# A nanobody against a SPOR domain

The surface this nanobody covers on a SPOR domain-containing protein from *Helicobacter bizzozeronii* is made of two helical segments, a strand and their adjoining loops. Structures and changes in binding are all computed here; none is measured.

Target sequence: VPTPIPQNPAPKALSAPSIPKGFYLQVGVFSKTPNPHFLEQIKQYPHQVQEINGQKRYLIGPYANREQADAQIAPITEHIGKPVHVEIK

Starting nanobody: QVQLQESGGGLVQAGGSLRLSCAASGTDVSDNSMGWYRQAPGKQREWVAGIYLRGSTRYADFVKGRFTISRDNAKNTVFLQMNSLKPEDTAVYYCNRIPEGNTDDEDPWGKGTQVTVSS

The predicted pose of the binder on its target:
């Protein structure tokens, strides 16, 4: 059973939070608007977007540990793409 | 070189049905995740449905059980069965491969097939 992801589905309008520490699954890096399929799939997950050098990096998470992140790899790979582990310390 | 040709669109009254086809060459539909998309005038192209390598399917929320994506590997063709059509389904429909790497790359879009649903 996957660990609960933070319950914050609404857009964050007040301020951009720092990315919470934890384990993430990076699922996409885009320098332009992501394709329509990706945009629709990512909505199913709590995620963070980092902008680095004009690219947007999409991170699913946070998870409390690597094992919990690993439990999500199969469904994410099937429907979005093979993720890369990222730890935010 | 991958080529995808959409067909099966047309004019239909609300409540009617259409079956769209996407004939592929230059790749096997069984080796790819495949998607249907649509674009109405003045709107951005949106994803409608996907069929994935392991055979699972997903649909955009607006489909609400009305459409079914499938593929016939022998004909190298992907289908979209559209039932209970509404005027808001009016759009040009496209098929394309769903990219394996989630980066800026995407395959060229075909001409699509026009679906027009009259009220």
């Amino acid at each position: 059973v996957p660990t609960p992801i933070p319950q914050n589905p609404a857009p964050k309008a007040l301020s951009a939070p720092s990315i919470p520490k934890g384990f993430y699954l990076q699922v996409g890096v885009f320098s332009k608007t992501p394709n329509p399929h990706f945009l629709e799939q990512i909505k199913q997950y709590p995620h963070q977007v980092q902008e680095i050098n004009g690219q947007k990096r999409y991170l699913i998470g946070p998870y409390a540990n690597r094992e919990q992140a690993d439990a999500q790899i199969a469904p994410i790979t099937e429907h979005i793409g093979k993720p890369v582990h990222v730890e935010i310390k | 070189q991958v080529q995808l040709q959409e067909s099966g669109g047309g004019l239909v009254q609300a409540g009617g049905s259409l079956r769209l086809s996407c004939a592929a060459s230059g790749t096997d539909v069984s080796d790819n995740s495949m998607g249907w998309y649509r674009q109405a005038p003045g709107k951005q192209r949106e994803w409608v449905a996907g069929i994935y390598l392991r055979g699972s399917t997903r649909y955009a929320d607006f489909v609400k059980g009305r459409f079914t994506i499938s593929r016939d590997n022998a004909k190298n063709t992907v289908f979209l069965q559209m039932n209970s059509l509404k005027p808001e389904d009016t759009a040009v429909y496209y098929c394309n491969r769903i990219p394996e790497g989630n980066t800026d790359d995407e395959d060229p879009w075909g001409k699509g097939t026009q679906v027009t649903v009259s009220s």

Numbering is sequential along each chain, with no antibody scheme. Every substitution is in the binder, and each mutant is compared with the baseline, the best design so far.

## 1. Tyr52Phe

Tyr52Phe is predicted to impair binding severely. In CDR2, Tyr52 hydrogen-bonds to target His37 and rests against His37, Glu78 and His79. Phenylalanine lacks only the hydroxyl, yet no reliable complex emerges, suggesting that this ring needs its polar anchor.

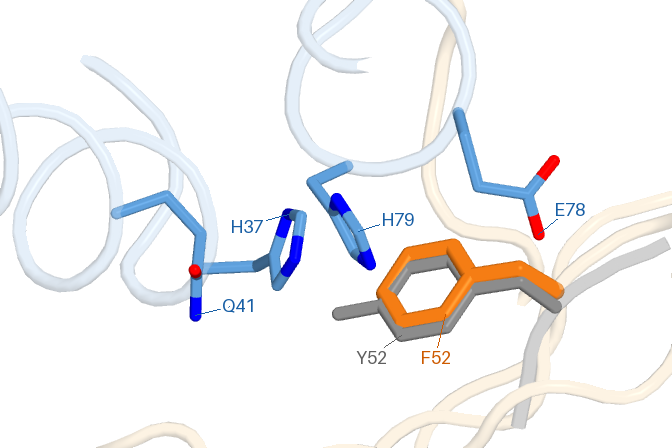
Tyr52Phe near target His37, Gln41, Glu78 and His79, with the old side chain gray, the new one orange and the target's residues blue. These views use one predicted model apiece and draw its polar contacts as dashes; the text follows the consensus of the predictions, so the two can differ.

## 2. Leu53Ile/Gly55Ser

Leu53Ile/Gly55Ser is predicted to be harmless but brings no gain, so the baseline stays. Both sites lie at the margin of CDR2: neither residue at 53 holds a steady contact, and either residue at 55 only grazes target Glu78.

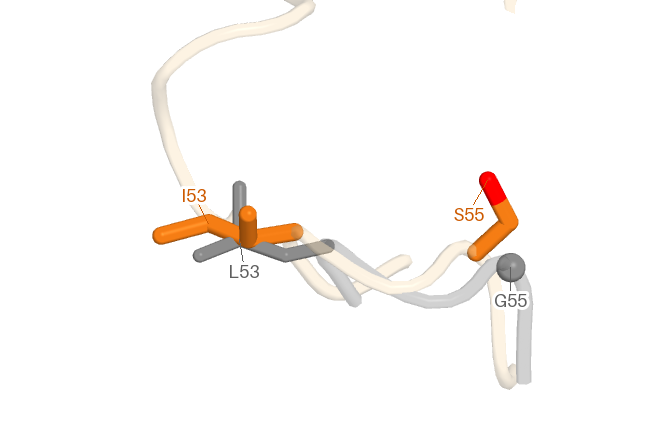
Leu53Ile/Gly55Ser, with no target residue close enough to draw.

## 3. Arg54Asn/Ile98Asn

Arg54Asn/Ile98Asn underperforms badly in silico. In the baseline, Arg54 of CDR2 lies against target Glu78, and Ile98 of CDR3 against target His37. The mutant has no dependable pose, and this pair alone cannot show which change is responsible.

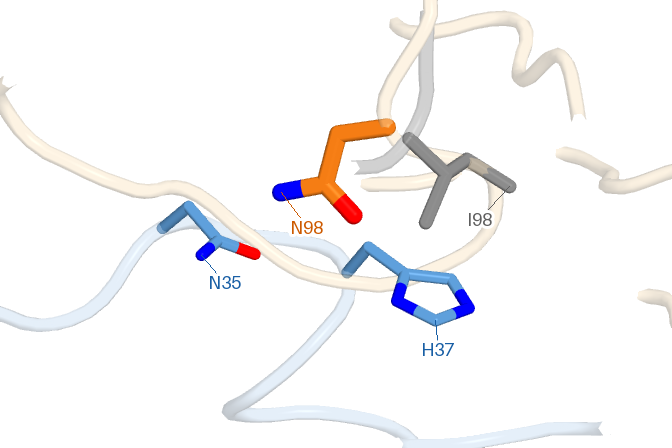
Ile98Asn near target Asn35 and His37, overlaid on the baseline pose.

## 4. Glu100Leu

Glu100Leu is predicted to improve binding and becomes the baseline. The CDR3 glutamate has no steady partner, whereas leucine packs against target Ile80. Binder Gly101 gains a backbone hydrogen bond to Ile80, while binder Asn102 loses bonds to target Val29 and Ile80. Removing an unpaired charge beside a hydrophobic residue plausibly outweighs those losses.

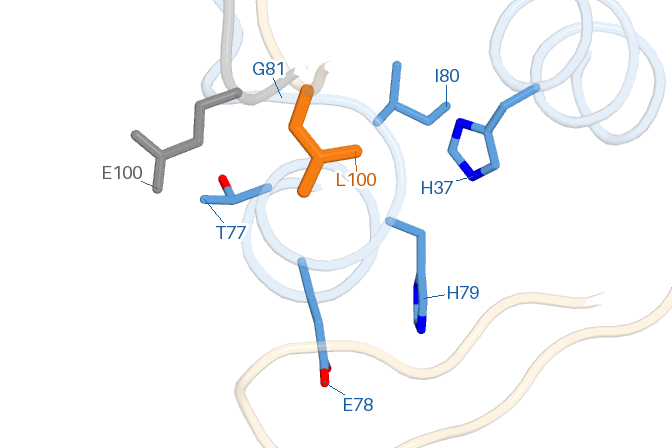
Glu100Leu beside target His37 and the stretch from Thr77 to Gly81.

## 5. Arg54Ser

Arg54Ser is expected to make little difference and is not kept. Arginine's packing on target Glu78 gives way to hydrogen bonds from serine's side chain and backbone, apparently an even trade.

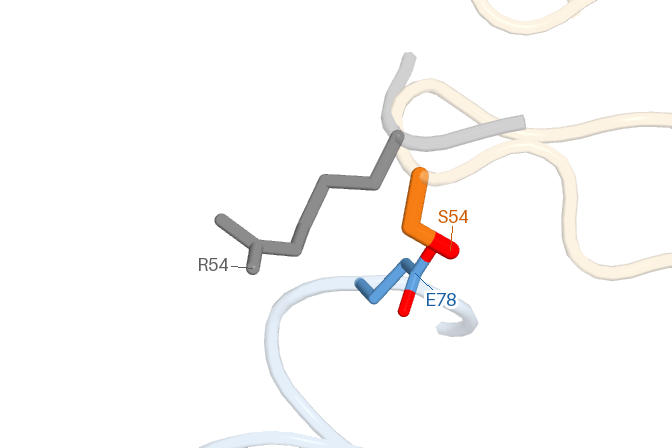
Arg54Ser beside target Glu78.

## 6. Ile98Asn

Ile98Asn alone is predicted to be very harmful. A polar amide replaces the hydrocarbon that packs on target His37, and no credible pose remains. Nonpolar packing seems necessary here, and this substitution could by itself account for mutant 3.

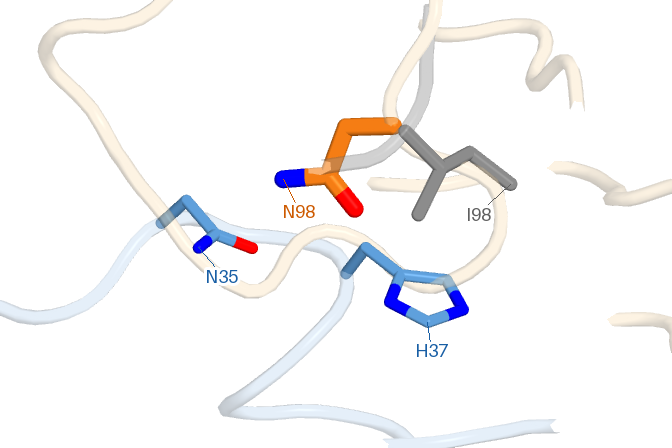
Ile98Asn near target Asn35 and His37, superposed on the baseline pose.

## 7. Tyr52His/Leu100Met/Asp104Val

Tyr52His/Leu100Met/Asp104Val is far inferior by the score. It alters the binder's contacts with target His37 and Ile80 and removes the CDR3 carboxylate that hydrogen-bonds to target Ser31. With no trustworthy pose, the three effects cannot be separated.

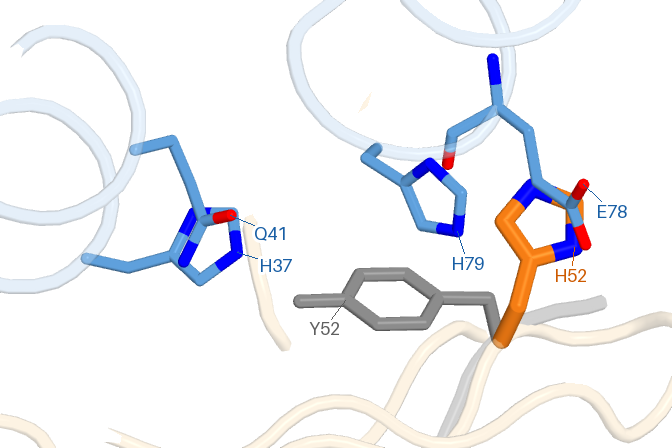
Tyr52His near target His37, Gln41, Glu78 and His79, overlaid on the baseline pose.

## 8. Leu100Gly/Glu106Asp

Leu100Gly/Glu106Asp is expected to hurt greatly. Glycine gives up the packing on target Ile80, while CDR3 position 106 moves from brushing target Asn35 and Pro36 to brushing Phe30. The whole binder shifts: its framework Trp47 leaves target Pro36 and Glu40, and its Tyr52 loses the bond to target His37. A more flexible CDR3 may contribute, though neither substitution is tested alone.

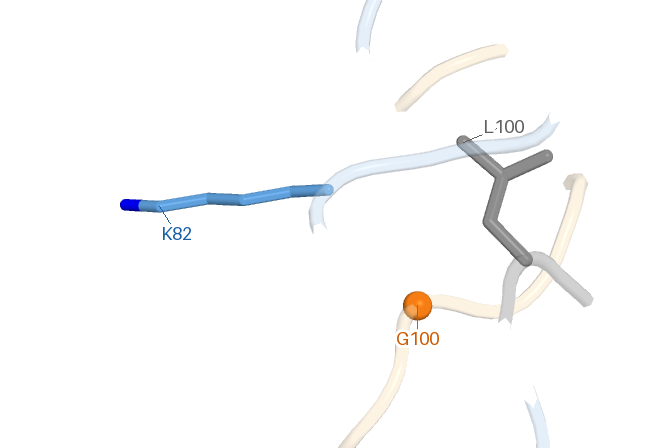
Leu100Gly near target Lys82, with the old binder laid onto the new pose.

## 9. Tyr52Phe/Arg54His/Arg58Gly

For Tyr52Phe/Arg54His/Arg58Gly, binding is predicted to be greatly impaired. Glycine strips out the CDR2 arginine that hydrogen-bonds to target Gln41 and His79, and position 54 changes beside target Glu78. No convincing complex forms, but Tyr52Phe already has that effect alone, so little is learned about either arginine.

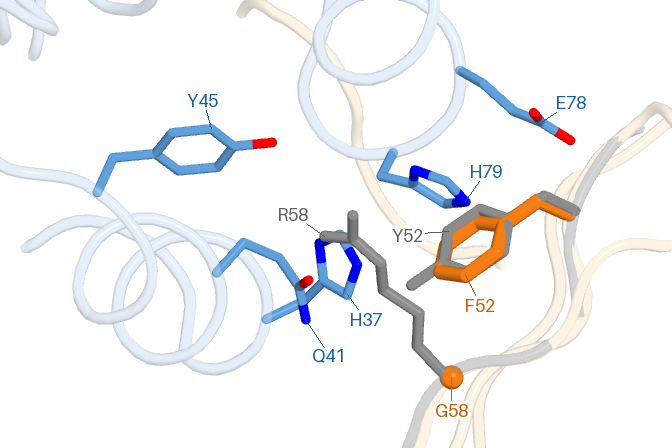
Tyr52Phe and Arg58Gly near target His37, Gln41, Tyr45, Glu78 and His79, overlaid on the baseline pose.

## 10. Arg54Ala/Arg58Ser/Leu100Ile

Arg54Ala/Arg58Ser/Leu100Ile falls far short of the baseline in silico. Alanine still packs on target Glu78, and isoleucine meets target His79 instead of Ile80. Serine barely reaches target Gln41, giving up Arg58's bonds to it and to His79. That lost reach is a likely cause, though it is not isolated.

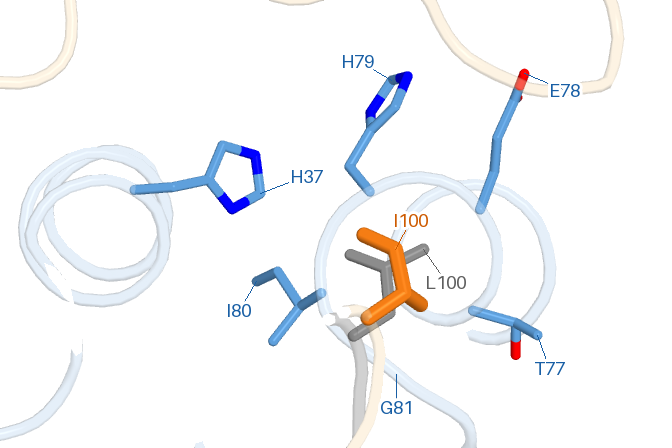
Leu100Ile beside target His37 and the stretch from Thr77 to Gly81.

## 11. Ser56Asp/Gly101Arg

Ser56Asp/Gly101Arg is predicted to be helpful, and both substitutions enter the baseline. In CDR2, Ser56 bonds to target Glu78 and His79; aspartate keeps the His79 bond and adds packing there. In CDR3, Arg101 gives up glycine's backbone bond to target Ile80 and sits near the like-charged target Lys82.

Binder Leu100 moves from Ile80 to Lys82, packing on it and pairing backbones, and binder Asn102 regains its backbone bond to target Val29. This rearrangement may offset the repulsion, but neither substitution can take sole credit.

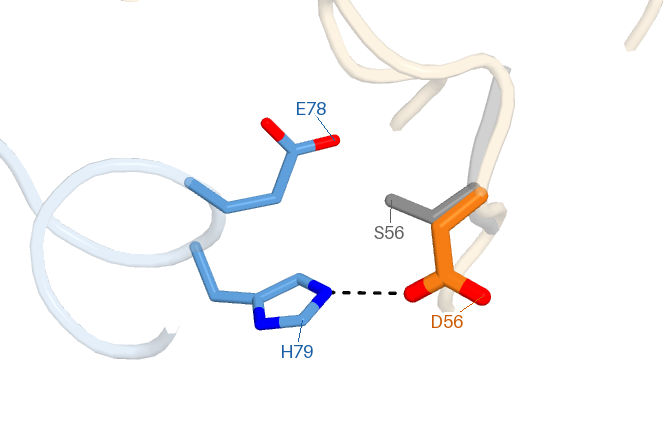
Ser56Asp beside target Glu78 and His79.

## 12. Asp104Leu

Asp104Leu is inferior by the score. Aspartate lies against target Phe30, Ser31 and Lys32, hydrogen-bonding to the Ser31 side chain and the backbone of Ser31 and Lys32. Leucine cannot accept such bonds and finds no steady contact, which suggests that this target loop calls for a polar partner.

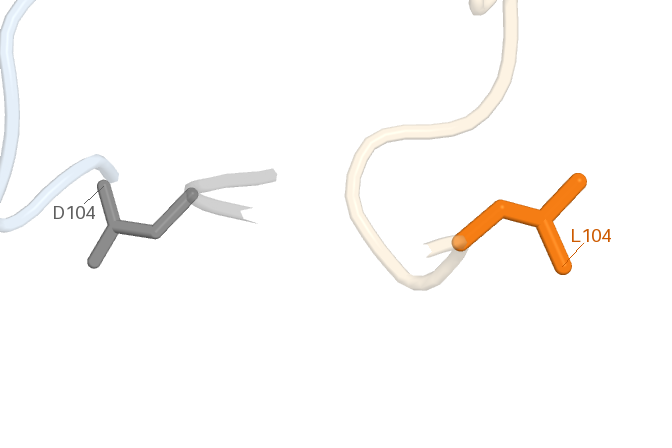
Asp104Leu, with the old binder laid onto the new pose and no target residue close enough to draw.

## 13. Tyr52Phe/Asn102Asp

Tyr52Phe/Asn102Asp is expected to hurt severely. In CDR3, Asn102 bonds to target Asn35 and the backbone of Val27, Val29 and Ile80, while packing on Phe30 and Phe38. Aspartate would remove a hydrogen-bond donor and put a charge among those rings. The mutant has no reliable pose, but Tyr52Phe could explain that unaided.

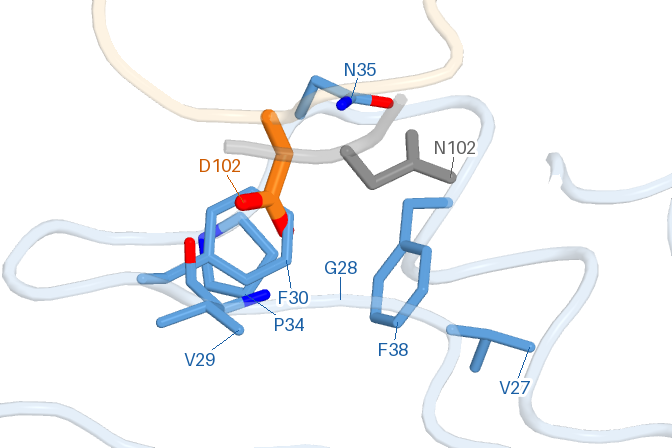
Asn102Asp near target Val27 to Phe30, Pro34, Asn35 and Phe38, overlaid on the baseline pose.

## 14. Ser33Arg/Tyr52Ile/Leu100Ser

Ser33Arg/Tyr52Ile/Leu100Ser outperforms the baseline in silico and replaces it. In CDR1, Ser33 only grazes target Glu78, whereas arginine hydrogen-bonds to the backbone of Thr77, Glu78 and Ile80. Carbonyls at a helix end are natural partners for its positively charged tip.

Ile52 packs on target Glu78 without tyrosine's bond to His37, and Ser100 keeps the backbone pairing with target Lys82 without leucine's packing. Binder Arg54 and Asp56 lose their bonds to target Glu78 and His79. Neither Tyr52 nor Leu100 is therefore indispensable; Arg33 may supply a replacement anchor, although only the combination is tested.

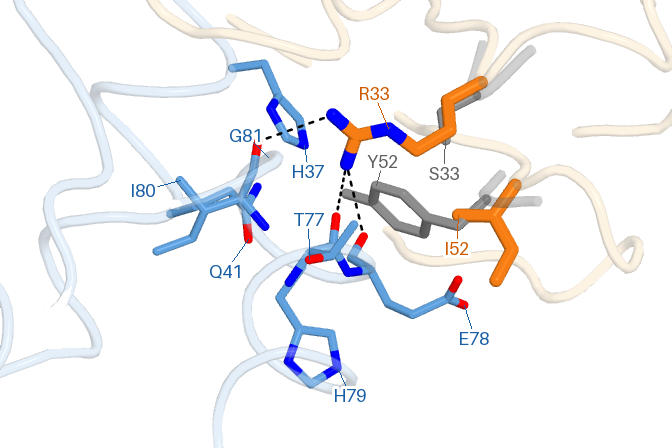
Ser33Arg and Tyr52Ile near target His37, Gln41 and Thr77 to Gly81.

## 15. Pro99Ile/Asn102Trp/Asp104Ile

Pro99Ile/Asn102Trp/Asp104Ile is predicted to be highly harmful, with no dependable pose. Pro99 hardly meets target Asn35 and Ile80 but may shape CDR3. The other substitutions put hydrophobic bulk where small polar groups bond to the target's strand and Ser31 loop, probably disrupting both networks.

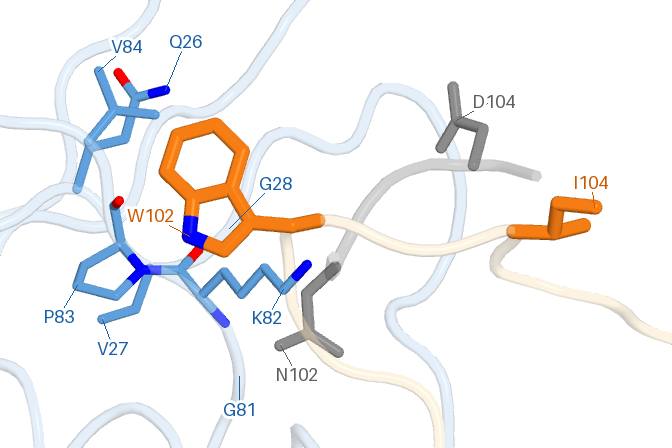
Asn102Trp and Asp104Ile near target Gln26 to Gly28 and Gly81 to Val84, overlaid on the baseline pose.

## 16. Arg58Tyr/Pro99Gln/Asn102Leu

Arg58Tyr/Pro99Gln/Asn102Leu underperforms by a wide margin in silico. It replaces the arginine bonded to target His79, removes the proline's constraint on CDR3 and puts leucine, whose side chain cannot hydrogen-bond, in place of Asn102. No credible complex forms, and any of the three may contribute.

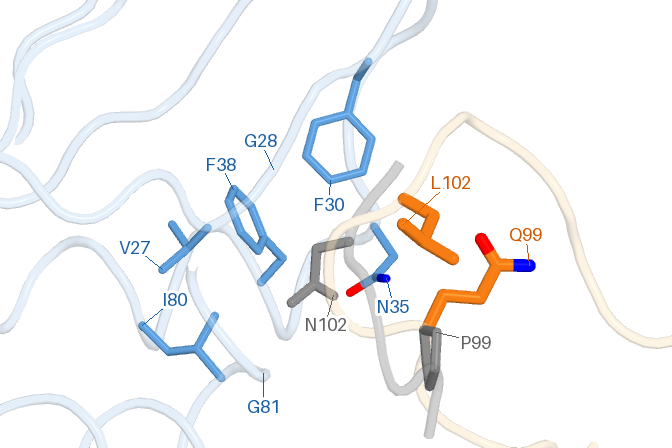
Pro99Gln and Asn102Leu near target Val27, Gly28, Phe30, Asn35, Phe38, Ile80 and Gly81.

## What the target favors

Mutant 14 is the best design overall, carrying Ser33Arg/Tyr52Ile/Ser56Asp/Glu100Ser/Gly101Arg relative to the start. It is predicted to bind far better than the starting nanobody, with a confidently modelled interface.

Final nanobody: QVQLQESGGGLVQAGGSLRLSCAASGTDVSDNRMGWYRQAPGKQREWVAGIILRGDTRYADFVKGRFTISRDNAKNTVFLQMNSLKPEDTAVYYCNRIPSRNTDDEDPWGKGTQVTVSS

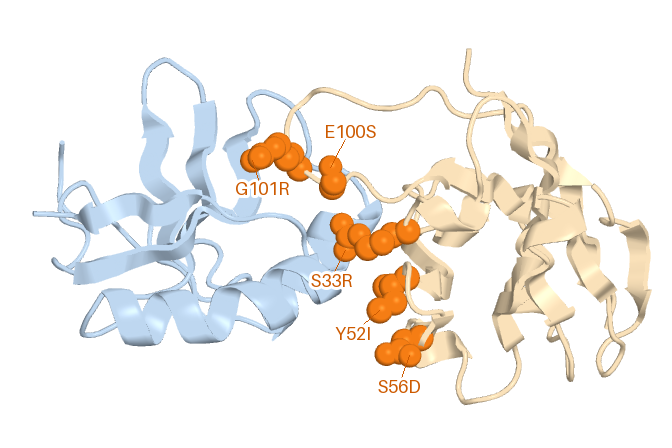
The final complex, with the target pale blue, the binder pale orange and the side chains that differ from the start as orange spheres.

The predictions favor packing over target Pro36 and His37, supplied by binder Ile98 and framework Tyr37, Arg45 and Trp47. Around target Thr77 to Ile80, they favor long hydrogen-bond donors, binder Arg33 and Arg58, with Ile52 packing alongside. In CDR3 they favor backbone pairing between position 100 and target Lys82, a small neutral amide at 102 against the target's strand, and an acceptor such as Asp104 for the Ser31 loop. Binder positions 53 to 55 tolerate modest changes.

The clearest things to avoid, by these predictions, are asparagine at binder position 98, leucine at 104, an unpaired glutamate at 100, and phenylalanine at 52, at least without Arg33. Replacing binder Arg58, Pro99 or Asn102 also looks risky, though that evidence comes only from combined substitutions.